# Designing a nanobody against adenosylcobinamide kinase

The target is adenosylcobinamide kinase from Clostridia, possibly a single domain of it: MKLYIGGAYQGQEELARQENPDGEIFERFHETIRGKVQKEGQEALAFAEMFCREHPEAVIVSDEVGSGVVPMAAEDRAFRETVGRVLCVIARNAEQVTRCVCGIGVRIK

The starting nanobody, numbered sequentially along its chain, is: QVQLAESGGGLVQAGGSLRLSCAASGRTSSIYLMGWFRQAPGKERDFVAGISVKSGSPYYADSVKGRFTITRDNYKNTLYLQMDSLKPEDTAVYYCKGYLRRSGGYYDDSVWGQGTLVTVSS

Here is the predicted structure of the unmutated complex.
């Protein structure tokens, strides 16, 4: 399992495709998590654990979400926190984690 | 399309057992995860248990761990929830959820059953 992360518009999706042309790529994973934020993200965390077991070879691409402006709405803050916790679950299961900054990938695991 | 139909709900005494079923029909090969949720009156839906279709690996909410068992029959495309040592706080409408694989990109597509009522009396 590989994880590509970065702020919005940092090029993590393009980099993941370039480095994994035959990979099973799951893009915009933070949006997949958005629908599961309720109840302190309990579904989102369970989903992440099950997803990692179902797709041990997956290439996951996600915005970090938490590196931008702090949202005013409580629901948006809950989404930020939940994505952060989910990405920790994924990173724990990943053999490689790359952070993309301005189109440049930096291996952090 | 995928359709889900729950059954097996009813009235049971505290400490009793029930087995819920969720029959999947249609394009069932697109389902990669399945789960059980429950909703008490006036509350949001809570996650109960989930299972990976490919691996069969189960996951449980802390509140049901050790009492509930999730299983799936791949031939029948049917999800089960064995509920033992039931408590009044387990009273809810129980929903089956299927997580659907789509080609490329965004994976937040899912399907829900209609729900089945479980009432646990003291």
């Amino acid at each position: 399992m590989k994880l590509y992360i970065g702020g919005a518009y940092q090029g993590q999706e393009e980099l993941a495709r370039q480095e994994n042309p035959d990979g099973e790529i799951f893009e915009r994973f933070h949006e997949t998590i958005r629908g599961k934020v309720q109840k302190e993200g309990q579904e989102a965390l369970a989903f992440a654990e099950m997803f990692c077991r179902e797709h041990p070879e997956a290439v996951i691409v996600s915005d970090e979400v938490g590196s931008g402006v702090v949202p005013m709405a409580a629901e948006d803050r809950a989404f930020r926190e939940t994505v952060g916790r989910v990405l920790c679950v994924i990173a724990r299961n990943a053999e490689q984690v790359t952070r993309c900054v301005c189109g440049i990938g930096v291996r952090i695991k | 399309q995928v359709q889900l139909a729950e059954s097996g709900g009813g009235l049971v005494q505290a400490g009793g057992s029930l087995r819920l079923s969720c029959a999947a029909s249609g394009r069932t090969s697109s389902i990669y995860l399945m789960g059980w949720f429950r909703q008490a009156p006036g509350k949001e839906r809570d996650f109960v248990a989930g299972i990976s279709v490919k691996s069969g690996s189960p996951y449980y909410a802390d509140s049901v761990k050790g009492r509930f068992t999730i299983t799936r029959d791949n031939y029948k495309n049917t999800l089960y929830l064995q509920m033992d040592s039931l408590k009044p706080e387990d009273t809810a409408v129980y929903y089956c959820k299927g997580y659907l694989r789509r080609s490329g990109g965004y994976y937040d597509d899912s399907v829900w059953g209609q729900g089945t009522l479980v009432t646990v009396s003291s």

All structures and outcomes here are computed predictions, and none has been tested by experiment.

## Trial 1: K54Y

Is the K54Y variant a weaker or stronger partner for the target than the template, the best design so far? Much weaker, the prediction suggests. In the template, at this point the starting design, binder K54 in CDR2 hydrogen-bonds through its backbone to target E54, a helix residue. With tyrosine, no reliable pose emerges. Tyrosine has the same backbone, so the cause may be the bulky ring or the loss of a positive charge near the glutamate.

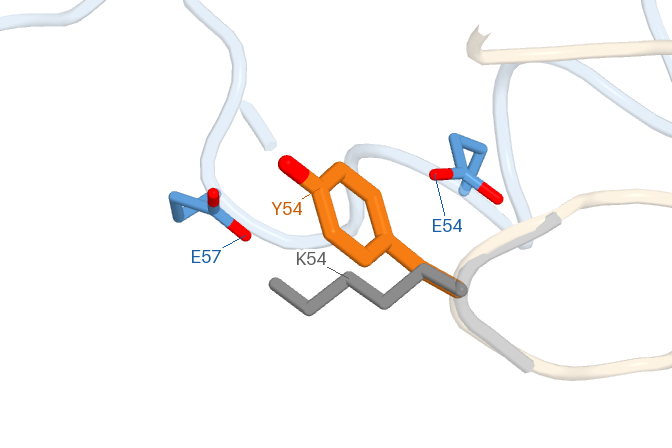
K54Y laid onto the template's pose near target E54 and E57, with the old side chain gray, the new one orange and target residues blue. Here and below, any dashes link polar atoms that lie close in one sampled model; some don't hold up in repeat predictions, and the text doesn't count them.

## Trial 2: S52N, K54R and D108S

Do S52N, K54R and D108S improve binding to the target? No, they make predicted binding far worse. Binder S52 and K54 both meet target E54 in the template, while D108 in CDR3 forms a salt bridge with target K36. Arginine preserves the charge at 54, but serine at 108 cannot make that bridge. The variant has no dependable placement, and the three effects cannot be separated.

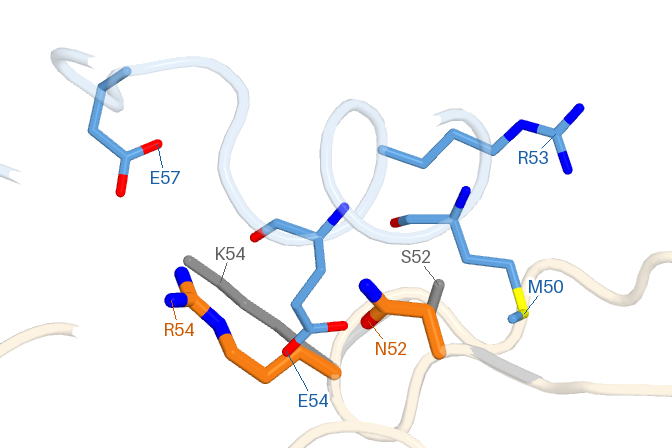
S52N and K54R overlaid on the template's pose, with target M50, R53, E54 and E57.

## Trial 3: S52R and Y59R

Where does the variant with S52R and Y59R stand relative to the template? Far behind it in predicted binding, with its position on the target uncertain. In the template's CDR2, S52 touches target E54 and Y59 lies along target A46, E49 and M50. Arginines might seem to suit the two glutamates, but one may crowd a serine-sized space, while the other gives up a flat ring against the helix.

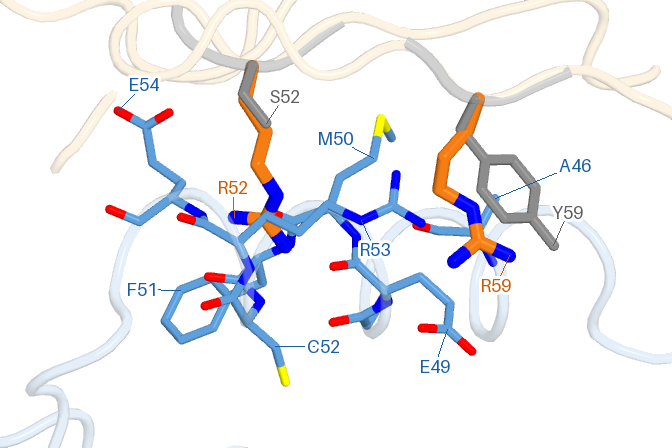
Y59R and S52R on the template's pose, beside target residues including A46, E49, M50 and E54.

## Trial 4: K97E, Y107K and D108W

Do K97E, Y107K and D108W give this binder better affinity than the template has? No, the expected affinity is far poorer, and no convincing complex forms. These CDR3 substitutions remove the salt bridges from binder K97 to target E43 and from binder D108 to target K36, along with the ring of Y107 against target F26. Glutamate at 97 would also face a like charge. Any of these could contribute.

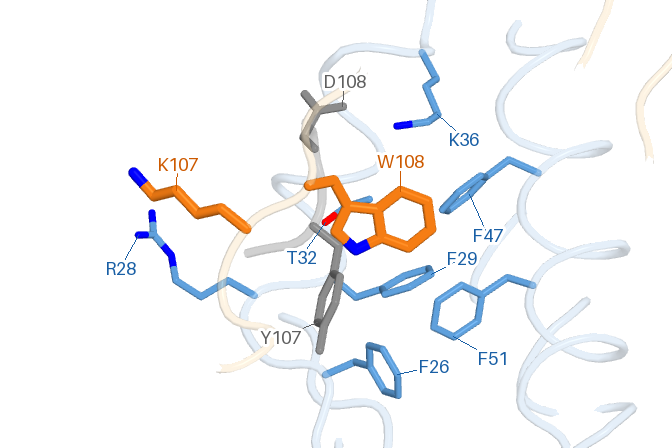
D108W and Y107K on the template's pose, near target residues including F26, T32 and K36.

## Trial 5: K97Y

Is the K97Y variant a weaker or stronger partner? Much weaker, it appears from the modelling, which cannot place it with confidence. Here binder K97 changes alone. Tyrosine can donate a hydrogen bond but has no positive charge to pair with target E43, which suggests that the salt bridge matters.

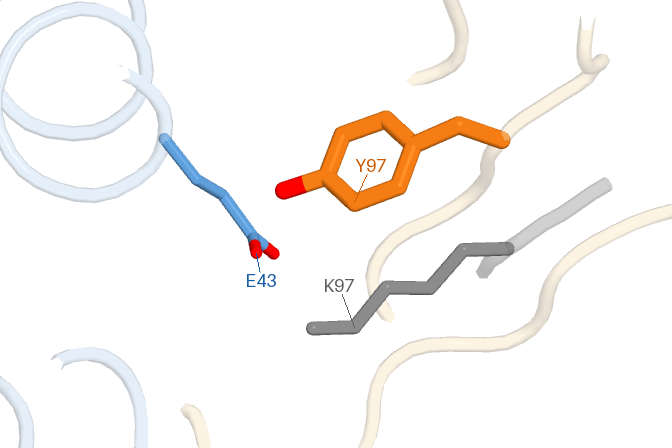
K97Y beside target E43.

## Trial 6: G50N

Does G50N improve binding? No, predicted binding is far worse, and the pose becomes unreliable. Binder G50 in CDR2 only grazes target M50. Such a light contact need not mean spare room: glycine has no side chain, and adding a polar one may obstruct the approach of the target's nonpolar methionine.

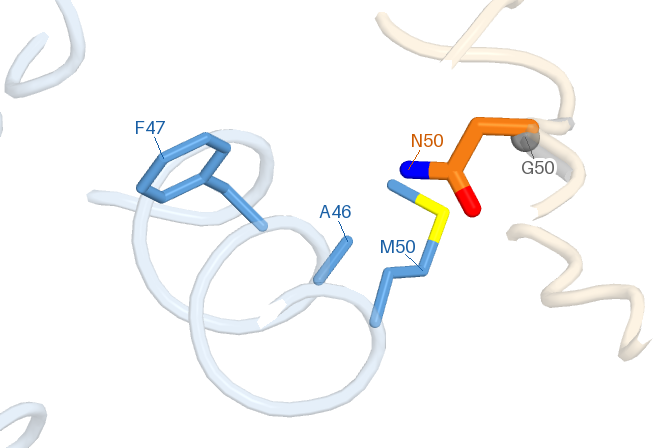
G50N on the template's pose, with target A46, F47 and M50.

## Trial 7: Y99K

Where does the Y99K variant stand against the template? Far behind in computed binding, with no settled pose. Binder Y99 in CDR3 rests against target K36 and F47 and hydrogen-bonds to target E43. Lysine could in principle pair with E43, but it lacks the ring and brings a positive charge near K36. Tyrosine's mix of aromatic surface and hydroxyl seems better suited.

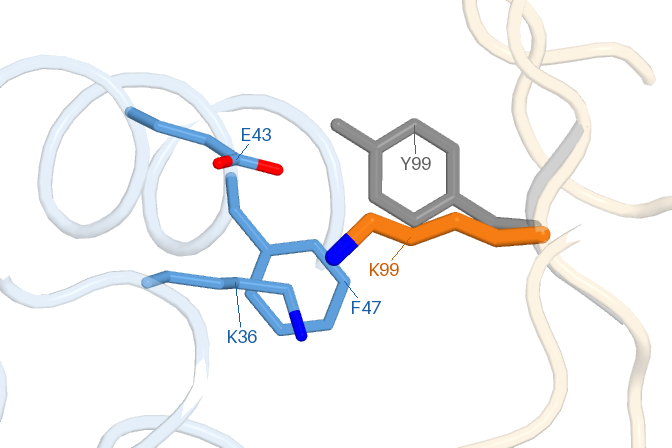
Y99K on the template's pose, among target K36, E43 and F47.

## Trial 8: Y32F and Y59W

Do Y32F and Y59W give better affinity than the template has? No, far poorer predicted affinity. Binder Y32 in CDR1 contacts target F51 and H55, and binder Y59 covers target A46, E49 and M50. Both positions stay aromatic, yet the variant cannot be docked reliably. The missing hydroxyls or the larger ring at 59 may matter, but the contacts do not settle this.

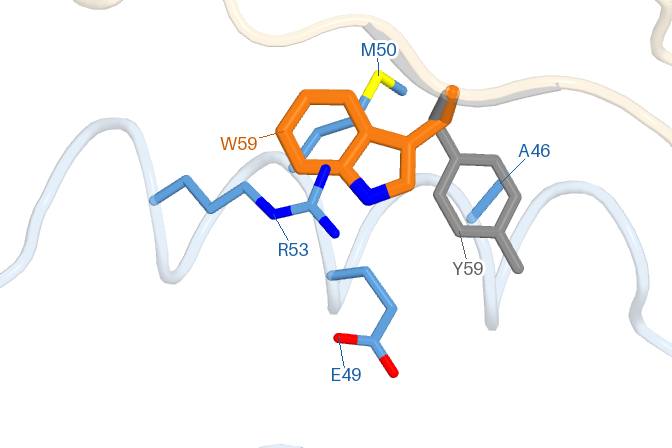
Y59W on the template's pose, against target A46, E49, M50 and R53.

## Trial 9: K54N

Is the K54N variant a weaker or stronger partner? Stronger, according to the prediction. Binder N54 keeps the backbone hydrogen bond to target E54, adds a side-chain hydrogen bond and nestles against the glutamate. Neighboring binder S55 also gains a backbone hydrogen bond to E54.

A positive charge at 54 is evidently unnecessary. A short amide seems to put a donor where the carboxylate can use it, as neither lysine nor tyrosine is seen to do. This variant becomes the template.

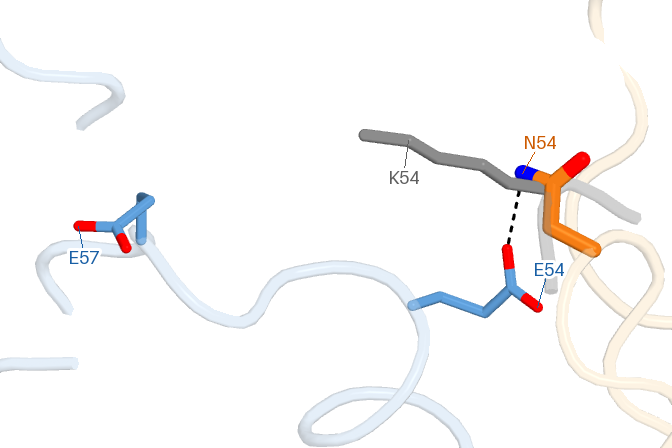
K54N with target E54 and E57.

## Trial 10: K97A and Y107Q

Do K97A and Y107Q improve binding? No, they make modelled binding far worse and leave the pose in doubt. Alanine removes the salt bridge from binder K97 to target E43, and glutamine replaces the Y107 ring that meets target F26 on a strand. The result agrees with K97Y, although Y107Q may share the responsibility.

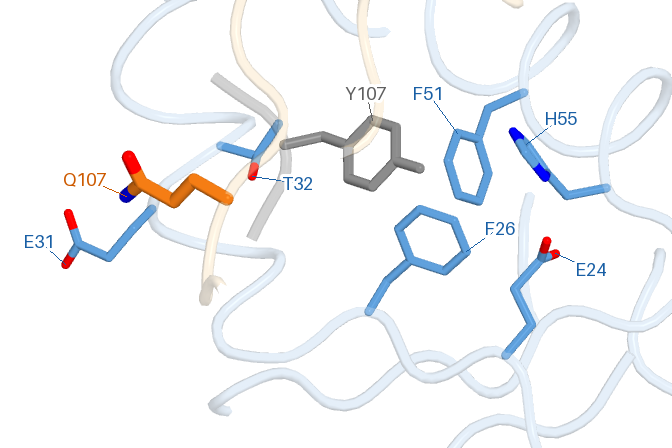
Y107Q with target E24, F26, E31, T32, F51 and H55.

## Trial 11: K97L

Where does the K97L variant stand relative to the template? Far behind in predicted binding, without a trustworthy pose. Leucine mimics the hydrocarbon part of binder K97 but offers target E43 no charge. Since an aromatic and an aliphatic replacement each fare badly alone, the charged tip is probably what counts.

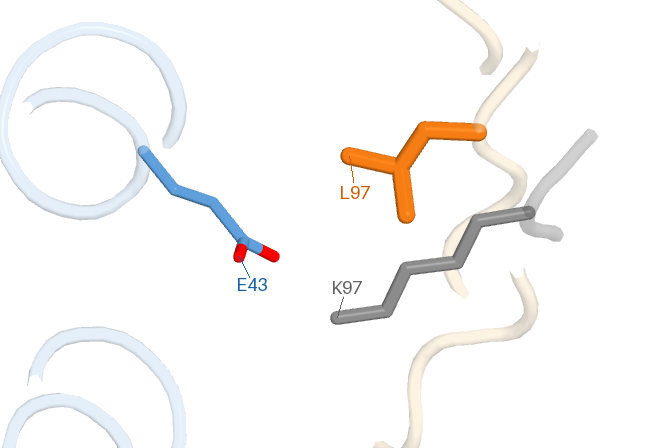
K97L beside target E43.

## Trial 12: V53L

Does V53L give better affinity than the template has? No, poorer affinity is predicted. Binder V53 in CDR2 makes a backbone hydrogen bond to target E54, whereas leucine only brushes that residue. Binder S52 gains contact with target M50, and binder R101 a hydrogen bond to target H55, but these apparently do not compensate. Valine's compact, branched shape may help hold the backbone in position.

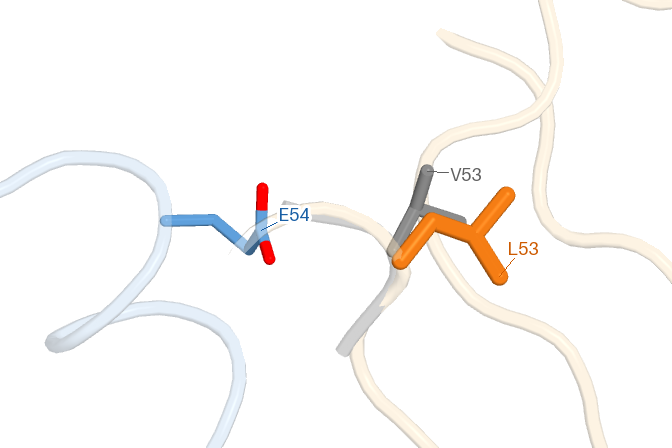
V53L beside target E54.

## Trial 13: N54K and D108S

Is the variant with N54K and D108S a weaker or stronger partner? Much weaker, the calculation suggests, and it has no reliable placement. Restoring lysine removes the binder's asparagine side-chain bond to target E54. Binder D108 touches target T32 and pairs with target K36, a salt bridge that serine cannot keep. Both substitutions may cost something, though the variant differs from the starting design only by D108S, which casts suspicion on losing the aspartate.

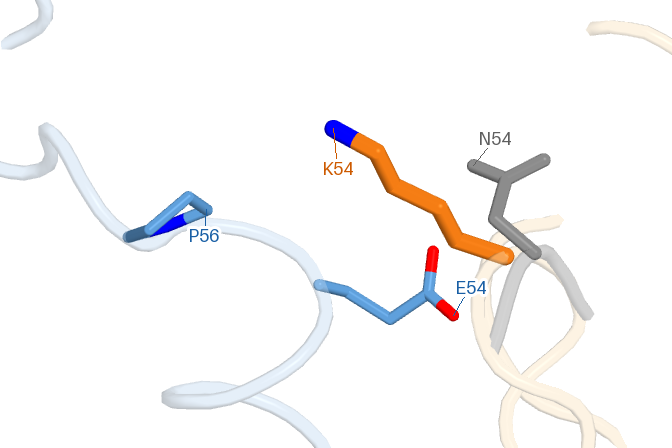
N54K on the template's pose, with target E54 and P56.

## Trial 14: D108H

Does D108H improve binding? No, predicted binding is far worse, and the complex is poorly defined. This time binder D108 changes alone. Histidine is bulkier beside target T32 and has no negative charge for target K36. Every replacement tried here removes that charge, so the salt bridge is a likely common factor.

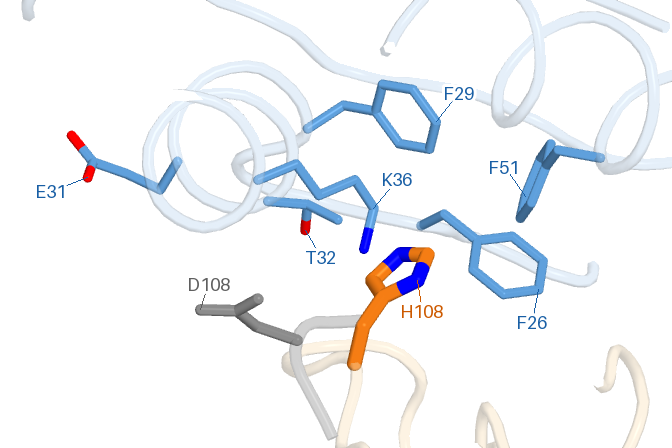
D108H near target residues including T32 and K36.

## Trial 15: N54G

Where does the N54G variant stand against the template? Behind it in predicted binding. Binder G54 retains the backbone hydrogen bond to target E54, but the side-chain bond and close packing disappear, as does the contact between binder S57 and target R53. This supports the idea that asparagine contributes through its amide, beyond simply being smaller than lysine.

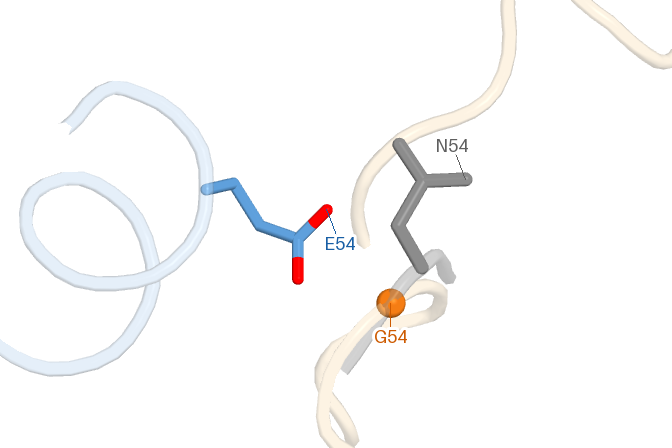
N54G beside target E54.

## Trial 16: S52N, N54R and L100E

Do S52N, N54R and L100E give better affinity than the template has? No, the computed affinity is far poorer, and the pose is uncertain. Binder S52 and N54 both contact target E54, and larger side chains may disturb that fit. Binder L100 in CDR3 has no consistent target contact, so any effect of its replacement could be indirect. No single substitution can be blamed.

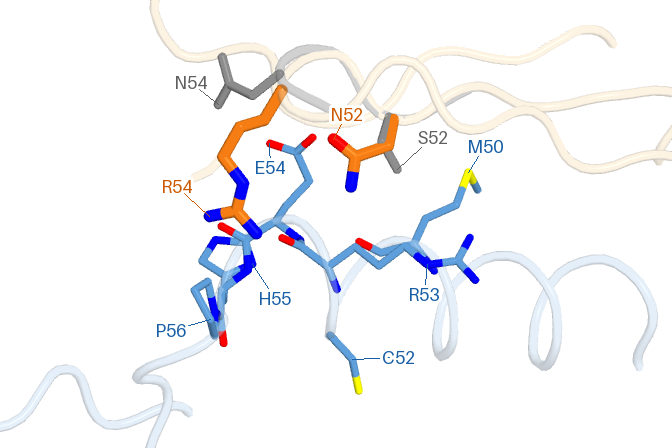
S52N and N54R on the template's pose, near target residues including M50, R53 and E54.

## Trial 17: L33F, S55T and S57W

Is the variant with L33F, S55T and S57W a weaker or stronger partner? Stronger, it appears from the prediction. In CDR1, binder L33 touches target F47 and M50, while F33 keeps only M50. In CDR2, T55 trades serine's backbone hydrogen bond to target E54 for a side-chain bond and packing. W57 keeps the contact with target R53, and its broad ring is a plausible partner for arginine's flat, charged end.

The pose also shifts. Binder Y32 moves from target F51, E54 and H55 to target F47 and M50, and the binder's framework F47 gains a backbone hydrogen bond to target Q38. No substitution can take sole credit, and all three enter the template.

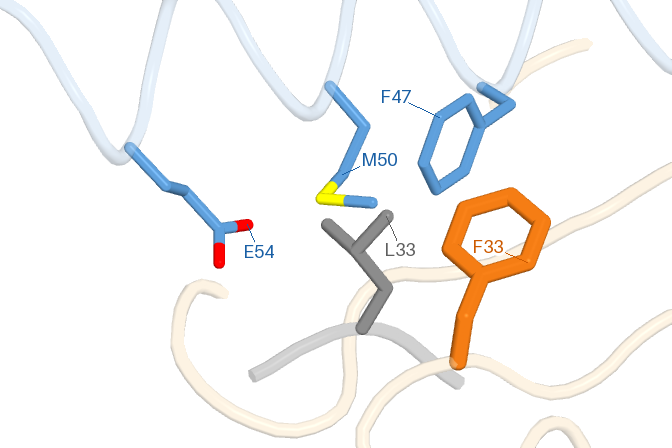
L33F with target F47, M50 and E54.

## Trial 18: F33Y, S52T and Y107D

Do F33Y, S52T and Y107D improve binding? No, they make predicted binding far worse. Binder Y33 still touches target M50, but T52 exchanges serine's hydrogen bond to target E54 for contact with M50. The most extensive loss is at binder 107. Tyrosine there lies against target F26, F47 and F51, with hydrogen bonds to target H55 and, through its backbone, K36. Aspartate merely grazes target T32.

Packing also disappears between binder T55 and target E54, and between binder Y99 and target E43. Putting a small charged group on an aromatic patch is a plausible cause, but it is not tested alone.

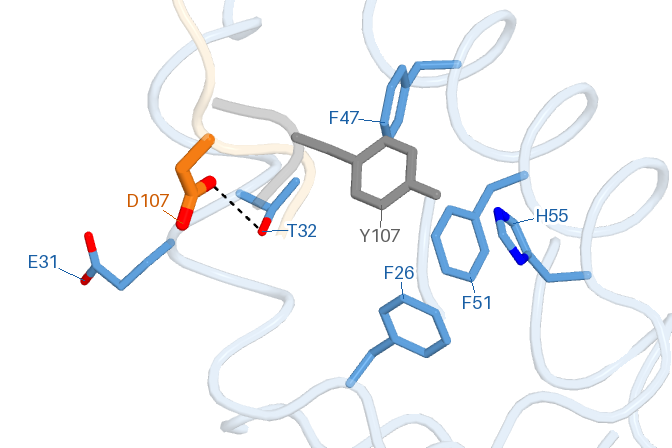
Y107D among target F26, E31, T32, F47, F51 and H55.

## Trial 19: F33A and T55S

Where does the variant with F33A and T55S stand relative to the template? Ahead of it in predicted binding. Binder A33 still reaches target M50, so that contact needs no large side chain. Binder S55 recovers its backbone hydrogen bond to target E54, in place of threonine's side-chain contacts, and touches target R53.

The pose shifts again: binder Y32 leaves target F47 and M50 to return to F51, E54 and H55, and the framework bond to target Q38 is lost. Less bulk at 33 may allow this seating, though the two substitutions are not separated. Both are kept.

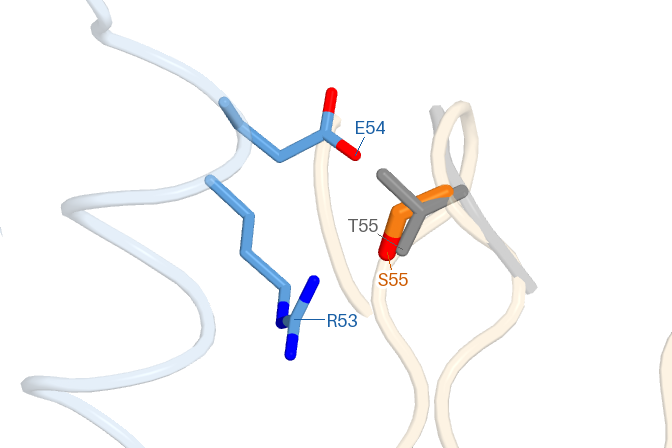
T55S with target R53 and E54, the old binder laid onto the new pose.

## The resulting design

The best design overall carries L33A, K54N and S57W relative to the start. It is predicted to bind far better than the starting nanobody, with a confidently modelled interface.

Its sequence is: QVQLAESGGGLVQAGGSLRLSCAASGRTSSIYAMGWFRQAPGKERDFVAGISVNSGWPYYADSVKGRFTITRDNYKNTLYLQMDSLKPEDTAVYYCKGYLRRSGGYYDDSVWGQGTLVTVSS

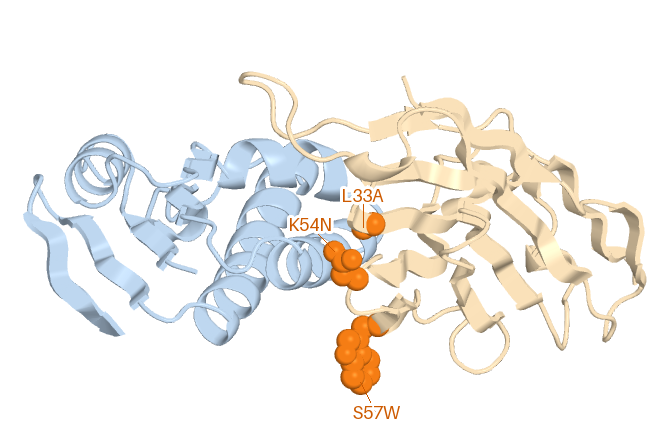
The whole final complex, with the target pale blue, the binder pale orange and the side chains that differ from the start as orange spheres.

## What this target wants from a binder

The predictions favor two charge pairs: binder K97 with target E43, and binder D108 with target K36. Every variant that removes either fares far worse. Binder framework D46 also pairs with target K39, although that position is untested.

Around target E54, they favor a compact CDR2 rich in hydrogen-bond donors: serine at 52, valine at 53, asparagine at 54 and serine at 55. Asparagine has the clearest support, outperforming both lysine and glycine in direct comparisons. Binder R101 adds a salt bridge to the same glutamate in the final model.

Along the target's helical face, the favored design sets aromatic side chains against the surface: binder Y99 at target F47 and M50, Y59 at A46, E49 and M50, Y32 at F51 and H55, and W57 at R53. Binder Y107 covers the patch around target F26. Near target M50, the small binder residues G50 and A33 fit well. Apart from Y99 and G50, these preferences rest on combined substitutions and are less certain.

The predictions argue against disturbing the salt bridges at binder 97 and 108, crowding CDR2 positions 50 to 54, or trading interface tyrosines for charged residues. An opposite charge nearby on the target is not, by itself, enough reason to add one to the binder.